The target is a cold-shock protein from Hyphomicrobiales: MCKGTVKHYDGRKGVGIVIPDNGGKDLIIDIKALDRAGLGSPAIGQTLEFDVETDRHGREFAVSLRLT

The starting binder is an antibody Fv: VH: EVKLEESGGGLVQPGGSMKLSCAASGFTFSVASMDWVRQSPEKGLEWVAEIMSKTFNYAIHYAESVKGRFTVSRDDSKSSVYLQMNSLRAEDTGIYYCSGLVSFYWGQGTLVTVSA VL: QVVLTQSPGIMSASPGEKVTITCSASSSLSEIYWFQQKPGTSPKLWIYSTSYLESGVPARFRGSGSGTSYSLTISRMEAEDAATYYCQQTDQVPDTFGGGTKLEIK

Predicted starting complex, target first:
């Protein structure tokens, strides 16, 4: 369970950046993750809860997005 | 650390061809839209092309000045984006940058010189 | 396409002076981006979404504006701020940049 703040989201390109509260590296959110969560485009400064998944190459991204 | 690294630039005659590459690391490349932007003293910064992620079926847009001559492509398994440039003209001379995530990440650029 | 017109094209400022650079759009935009570029380097994102400072950008920088009129302001010029600044819009394809403002230190 992680929390973070939306840095930016581009609705046309379906991709954005979240700054995690724990001070870790910025994480990418995408339109697929938003759609699975039933969320619309987030605003800059909006707080989200999420889980972090790591792909087979060690890259991290936010999943299971939830409004707080 | 996010890193974008362009390569493949050099000197080419008008009418010639050249292919640029951009290798990306430090972020989830497959969900990111990627762009090519060029810079010259005469025109400043000029957007050239975008290629969107697989989610958007790799949709492509070009600047009018390069349509029909340039082809952008990507290989998500290599975290790379490419720009094939054909029928090059003197006005295509410039530094070509790869950029990603809506201009948050930029490479160092590769110089393309089109001169007789 | 959306034309971005930057003003002035070139200016000088003494240390401690307030600097204002403008970017006018030919049609209404929801936001713009600002980049700083020094000779021999790639552009760096400086201000995103009109008013948000990128990480590492000094607090003396401010972005503002809406619609067709946007500005970048430096409250107190410092020597390290000498650079060329570009605005960019990505609301409409094709993406476009302003012509740049070269800011020099006196």
């Amino acid at each position: 369970m992680c929390k973070g703040t939306v840095k930016h989201y581009d609705g046309r390109k379906g991709v954005g950046i979240v700054i995690p509260d724990n001070g870790g590296k910025d994480l990418i959110i995408d339109i697929k993750a938003l759609d699975r969560a039933g969320l619309g485009s987030p605003a800059i400064g909006q707080t989200l809860e999420f889980d972090v998944e790591t792909d087979r190459h060690g890259r991290e991204f936010a999943v299971s997005l939830r409004l707080t | 650390e996010v890193k974008l690294e362009e390569s493949g630039g050099g000197l080419v005659q008008p009418g010639g061809s050249m292919k640029l590459s951009c290798a990306a690391s430090g972020f989830t490349f497959s969900v990111a839209s990627m762009d090519w932007v060029r810079q010259s003293p005469e025109k400043g910064l000029e957007w050239v092309a975008e290629i969107m992620s697989k989610t958007f079926n790799y949709a492509i847009h070009y600047a009018e000045s390069v349509k029909g001559r340039f082809t952008v492509s990507r290989d998500d398994s290599k975290s790379s984006v490419y720009l094939q440039m054909n029928s090059l003209r003197a006005e295509d001379t410039g530094i070509y940058y790869c950029s990603g995530l809506v201009s948050f990440y930029w490479g160092q650029g590769t110089l393309v010189t089109v001169s007789a | 396409q959306v034309v971005l017109t930057q003003s002035p094209g070139i200016m000088s400022a003494s240390p401690g002076e307030k600097v204002t650079i403008t970017c006018s759009a030919s049609s209404s935009l929801s936001e713009i981006y600002w980049f700083q570029q020094k000779p021999g380097t790639s552009p760096k994102l400086w201000i995103y979404s009109t008013s948000y400072l990128e990480s590492g950008v000094p607090a003396r920088f401010r972005g503002s504006g809406s619609g067709t009129s946007y500005s970048l302001t430096i409250s107190r010029m410092e020597a390290e701020d000498a650079a060329t600044y570009y605005c960019q819009q990505t609301d409409q394809v094709p993406d476009t940049f302003g012509g740049g403002t070269k800011l020099e230190i006196k």

The site combines a basic loop carrying target R12 and K13 with neighboring strands, where target K7, H8 and D10 lie near a hydrophobic patch of V15, I17 and I28. Target I44 and the helical I31 and K32 flank these. Numbering runs sequentially along each chain, without an antibody scheme. All structures and outcomes here are computed rather than measured, so real binding may differ.

Predicted binding after light-chain S49->L is much weaker. The original CDR-L2 serine hydrogen bonds to target H8, while the mutant cannot be placed reliably on the target. Leucine is bulkier and has no polar group, so crowding beside the histidine is plausible, though there are no trustworthy new contacts to check. The starting Fv remains the working design.

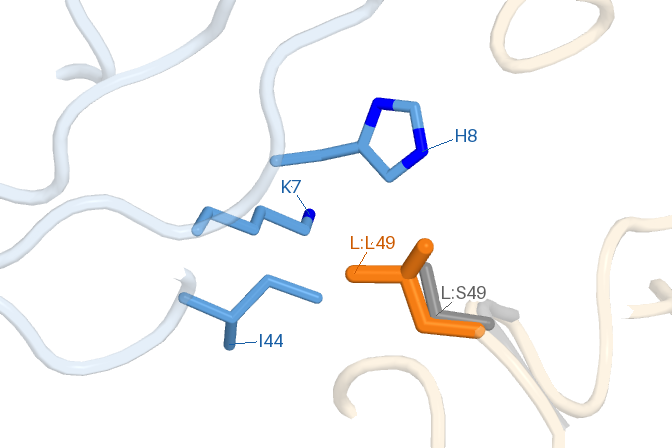
Light-chain S49->L is overlaid on the earlier pose, with the old side chain gray, the new one orange, and target K7, H8 and I44 blue. Dashes in these pictures mark polar contacts in a single prediction; some don't hold up in repeat predictions, and the text doesn't count them.

The likely effect of heavy-chain Y105->D is that binding gets weaker. This CDR-H3 tyrosine only grazes target I17, and the aspartate version has no dependable pose. So slight a contact hardly explains the loss. The ring may support its own loop, or a charge may be unwelcome near the hydrophobic patch. Tyrosine stays.

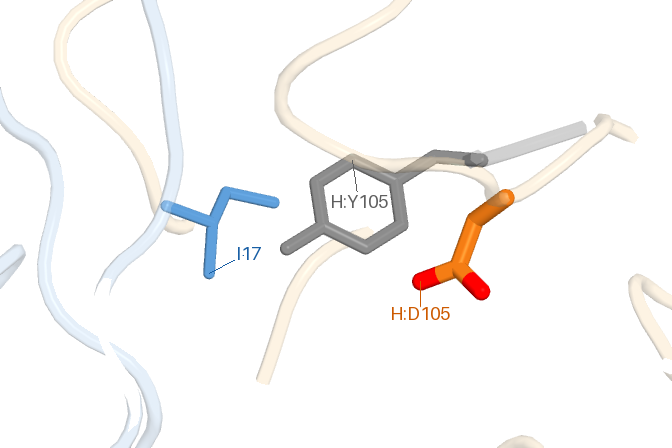
Heavy-chain Y105->D is shown beside target I17.

Once heavy-chain F104->W is in place, the Fv is expected to bind far more loosely. The CDR-H3 phenylalanine rests against target K7, H8 and I17, but with tryptophan no convincing complex emerges. Both residues are aromatic, which suggests that the size and shape of the ring matter here. The substitution is dropped.

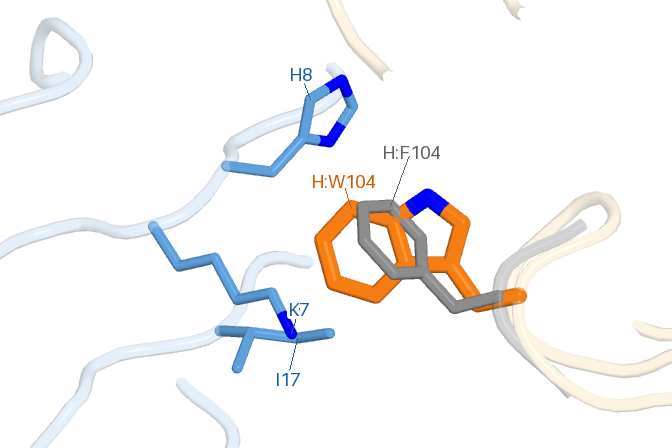
Heavy-chain F104->W is overlaid on the earlier pose among target K7, H8 and I17.

So here's the deal with heavy-chain V31->M: it is predicted to bind about the same. The CDR-H1 valine touches target D30, and the longer methionine also reaches target I28, I29 and F61. Hydrogen bonds appear from heavy-chain T28 to the target E60 backbone and from heavy-chain T55 to target D30. The cost of ordering a flexible side chain may cancel the extra contact, and the working design keeps valine.

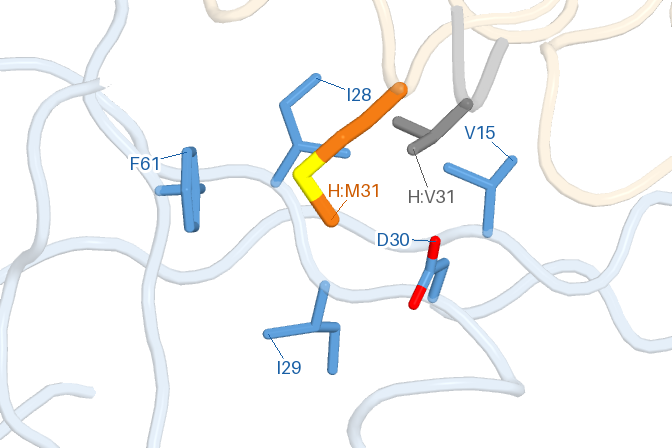
Heavy-chain V31->M appears with target V15, I28, I29, D30 and F61.

Modelled binding after heavy-chain F29->Q + heavy-chain S33->A + light-chain D95->G is stronger. In CDR-H1, position 29 just brushes target R59 before and after, and alanine at 33 lies against target K13 as serine did. Glycine in CDR-L3 gives up the aspartate's salt bridge to target R12.

These contacts don't explain the gain. Alanine might suit the lysine's hydrocarbon stem better, but no substitution here is tested alone, so none can take the credit. All three enter the working design.

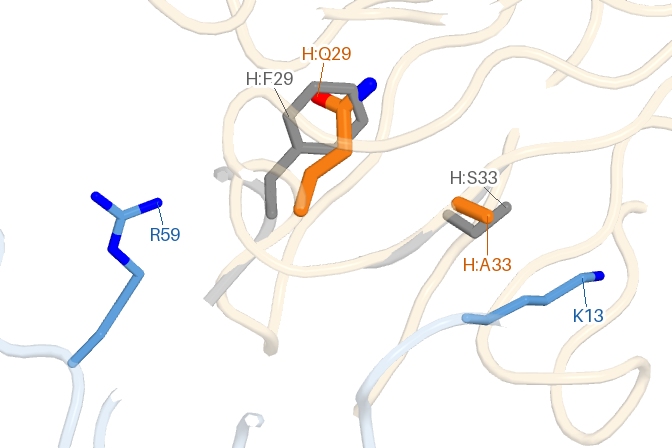
Heavy-chain S33->A and F29->Q are shown with target K13 and R59.

The expected effect of light-chain S49->N is that binding weakens. In the current working design, the serine only skims target H8 and I44. Asparagine hydrogen bonds to target H8 and the target K7 backbone, and presses against target I44. That looks attractive, but burying an amide means stripping off its water, and the larger group may be cramped, as suspected for leucine. Serine is retained.

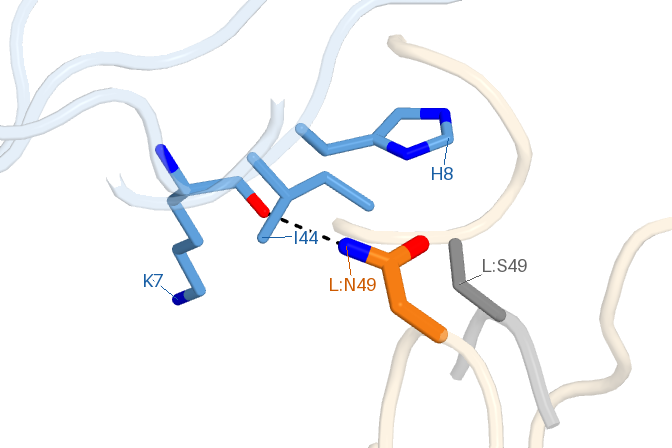
Light-chain S49->N sits beside target K7, H8 and I44.

With heavy-chain F104->M, the Fv is predicted to hold the target much more loosely. Phenylalanine's packing against target K7, H8 and I17 gives way to a complex too uncertain to interpret. Methionine is hydrophobic, but it is flexible and has no flat face. Taken with the tryptophan result, this points to a specific fit for the phenyl ring, which stays.

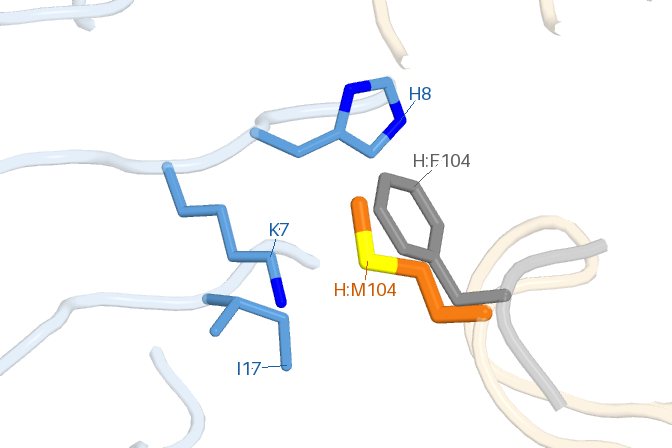
Heavy-chain F104->M is drawn with target K7, H8 and I17.

Here's the deal with light-chain G95->E: it binds the target better in the prediction. Glycine makes no lasting contact, whereas glutamate forms salt bridges with target R12 and K13. The light-chain T90 backbone also gains a hydrogen bond to target R12. Light-chain E31 gains one to target H8, although it comes close to the like charge of target D10.

An acid is a natural partner for this basic loop. Glutamate is a methylene longer than the starting aspartate, which probably lets it reach the lysine as well as the arginine. It joins the working design.

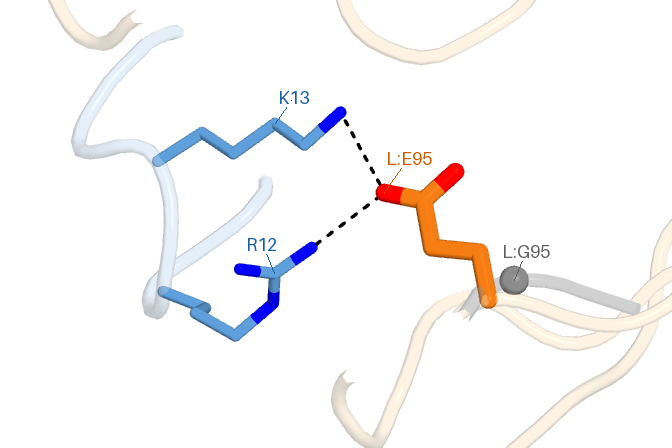
Light-chain G95->E is shown with target R12 and K13.

Computed binding after heavy-chain T28->P is about the same. Threonine lightly touches target I28, R59 and F61, and proline settles more closely against them. Meanwhile, heavy-chain F27 loses its packing with target I28, and light-chain E31 is no longer close to target D10. This looks like an even trade, and threonine is kept.

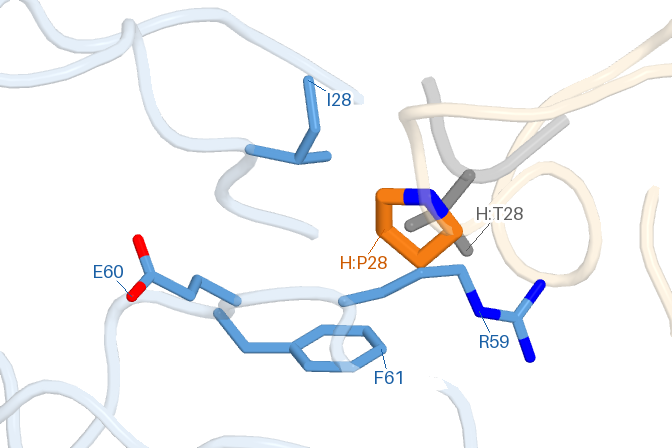
Heavy-chain T28->P appears near target I28, R59, E60 and F61.

The predicted effect of light-chain Y33->W is that binding gets stronger. The CDR-L1 tyrosine hydrogen bonds to target H8, while tryptophan packs against that histidine instead. The hydrogen bond from light-chain S49 to target H8 goes too. A reasonable inference is that a broad aromatic surface against the histidine is worth more than those polar contacts, which must compete with water. Tryptophan is carried forward.

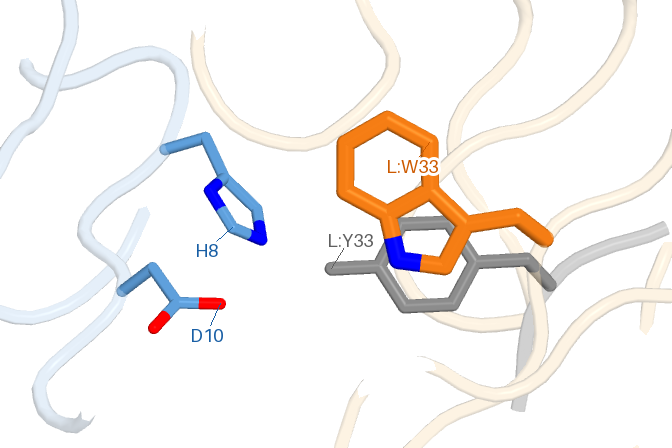
Light-chain Y33->W is drawn beside target H8 and D10.

Once heavy-chain L101->W + light-chain S49->T + light-chain D91->E are introduced, the Fv is expected to bind more loosely. Tryptophan covers target V15, I17 and I28, just as leucine does. Threonine turns serine's glancing contacts into a hydrogen bond with target H8 and packing with target I44, and either acid at light-chain 91 scarcely reaches target R12.

Elsewhere, heavy-chain F27 comes off target I28, and light-chain E31 loses both its bond to target H8 and its proximity to target D10. Added bulk may be displacing neighbors, but the responsible substitution can't be singled out. None is kept.

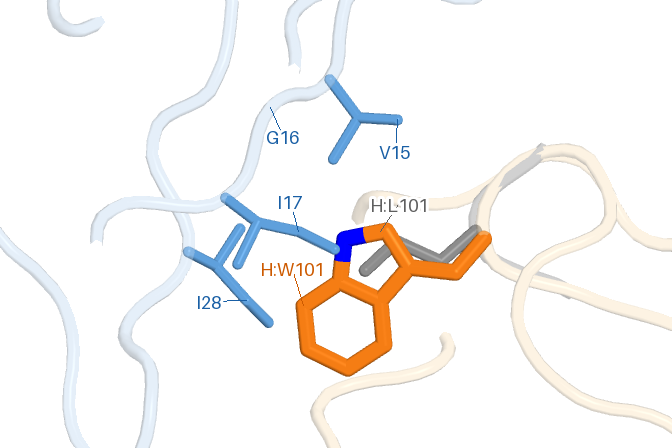
Heavy-chain L101->W is shown with target V15, G16, I17 and I28.

As for light-chain Y48->I, it is modelled to bind worse. This framework tyrosine lies against target K7 and H8, and isoleucine retains only the histidine contact. The shorter, branched side chain presumably can't cover the lysine's stem as the ring does. Framework positions can be part of the binding surface too, and this one stays tyrosine.

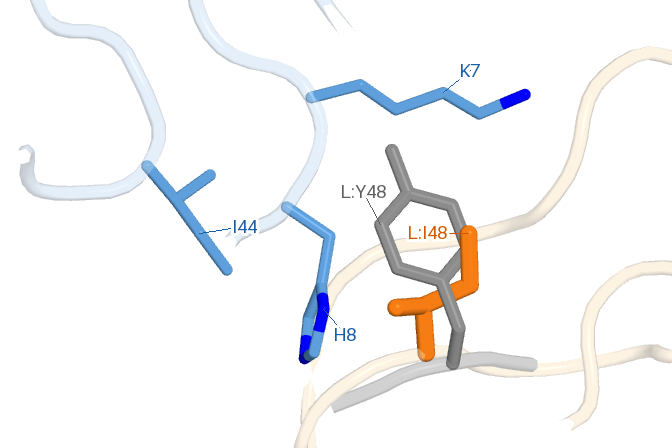
Light-chain Y48->I appears with target K7, H8 and I44.

Predicted binding after heavy-chain D35->G + T55->I + Y105->R is weaker. Glycine removes a salt bridge to target K13. Isoleucine adds target I31 to threonine's contact with target K32, and arginine loses tyrosine's faint touch on target I17.

Nearby, heavy-chain V102 picks up target K13, but heavy-chain L101 leaves target V15 and I17, and light-chain Y48 leaves target H8. The missing charge pair and poorer coverage of the hydrophobic patch are both plausible causes, and this mutant can't separate them. The working design is unchanged.

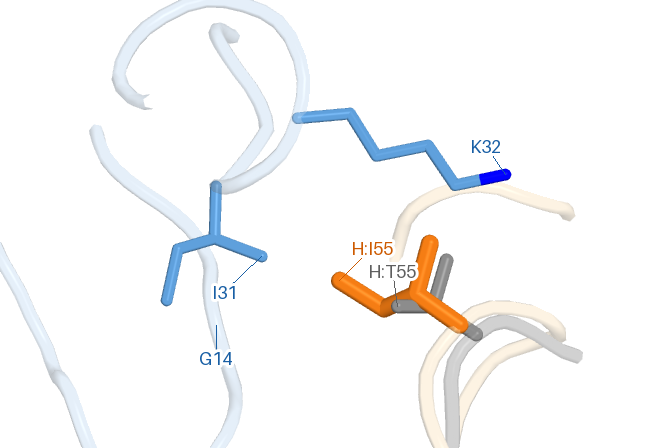
Heavy-chain T55->I is drawn with target G14, I31 and K32.

The expected effect of light-chain S49->G + Y52->R + E95->V is that binding gets much weaker. Glycine remains at the fringe of target H8 and I44, and arginine takes over tyrosine's packing against target I44. Valine, however, only brushes target R12, where glutamate pairs with target R12 and K13. Heavy-chain E50 also loses its salt bridge to target K13, while light-chain E31 packs against target H8 and moves clear of target D10.

Leaving the basic loop short of acidic partners is the most apparent explanation, though the other substitutions may contribute. The whole set is discarded.

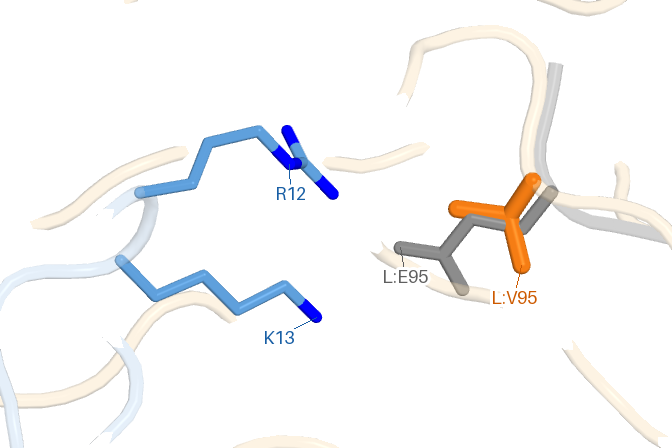
Light-chain E95->V is shown beside target R12 and K13.

With light-chain D91->Q in place, the Fv is predicted to bind about as before. Aspartate and glutamine both make only marginal contact with target R12. An acid that is merely near the basic loop, without forming a salt bridge, seems to add little. The working design keeps aspartate.

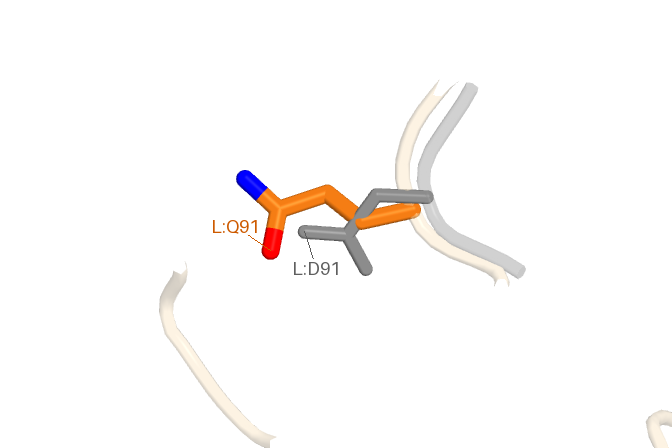
Light-chain D91->Q is shown with no target residue close enough to draw.

So here's the deal with heavy-chain T28->E + light-chain Y48->R + light-chain V93->R: it is expected to bind far worse. Beforehand, the threonine skims target I28, D55 and R59, the tyrosine rests on target K7 and H8, and the valine grazes target R12. The mutant has no reliable pose, so its contacts are unknown. Arginines near target K7 and R12 could be repelled, and replacing this tyrosine was already unfavorable with isoleucine, but the individual effects aren't resolved. These substitutions are left out.

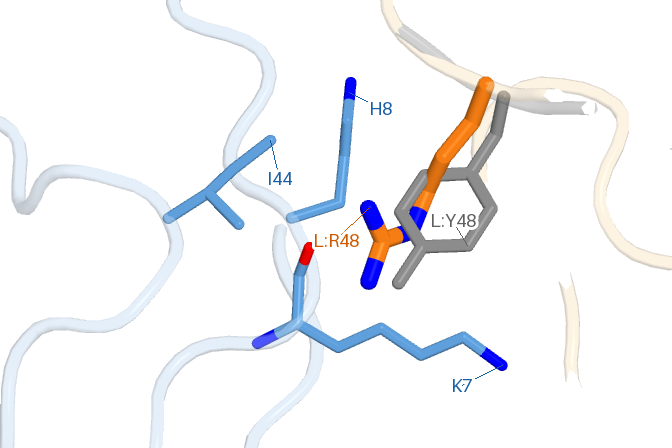
Light-chain Y48->R is overlaid on the earlier pose near target K7, H8 and I44.

The best design overall carries heavy-chain F29->Q + S33->A and light-chain Y33->W + D95->E, the last reached by way of glycine. It is predicted to bind much better than the starting Fv, with moderate confidence in the modelled interface.

Its sequence is: VH: EVKLEESGGGLVQPGGSMKLSCAASGFTQSVAAMDWVRQSPEKGLEWVAEIMSKTFNYAIHYAESVKGRFTVSRDDSKSSVYLQMNSLRAEDTGIYYCSGLVSFYWGQGTLVTVSA VL: QVVLTQSPGIMSASPGEKVTITCSASSSLSEIWWFQQKPGTSPKLWIYSTSYLESGVPARFRGSGSGTSYSLTISRMEAEDAATYYCQQTDQVPETFGGGTKLEIK

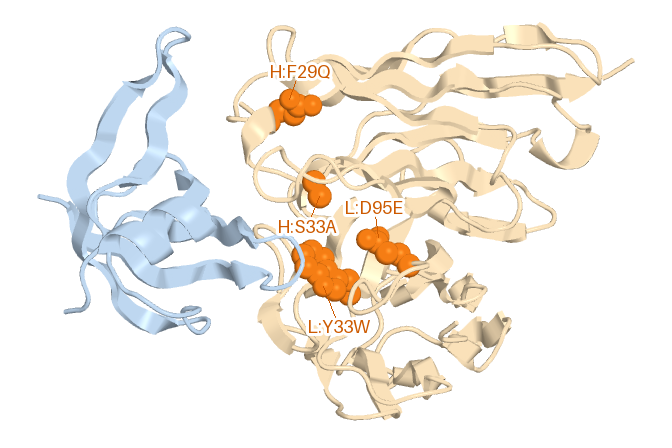
The final complex has the target in pale blue and the binder in pale orange, with side chains that differ from the start as orange spheres.

Against this target, the predictions favor acids that actually reach the basic residues: heavy-chain E50 and light-chain E95 at target R12 and K13, heavy-chain D35 at target K13, and light-chain E54 at target K7. Only light-chain E95 is tested alone among these. Around target K7 and H8, they favor particular aromatics, namely phenylalanine at heavy-chain 104, tryptophan at light-chain 33 and tyrosine at light-chain 48. The best model also keeps a small serine at light-chain 49, covers target V15, I17 and I28 with heavy-chain L101, and surrounds target K13 with nonpolar heavy-chain A33, M52 and F56.

The predictions argue against enlarging light-chain 49, swapping out the ring at heavy-chain 104 or light-chain 48, and putting a charge at heavy-chain 105. Less directly, the combined mutants caution against removing acids paired with target K13 or adding arginines near the basic residues. Extra packing at heavy-chain 28 or 31 brings no predicted benefit, so well-matched shape and charge appear to matter more than simply adding contacts.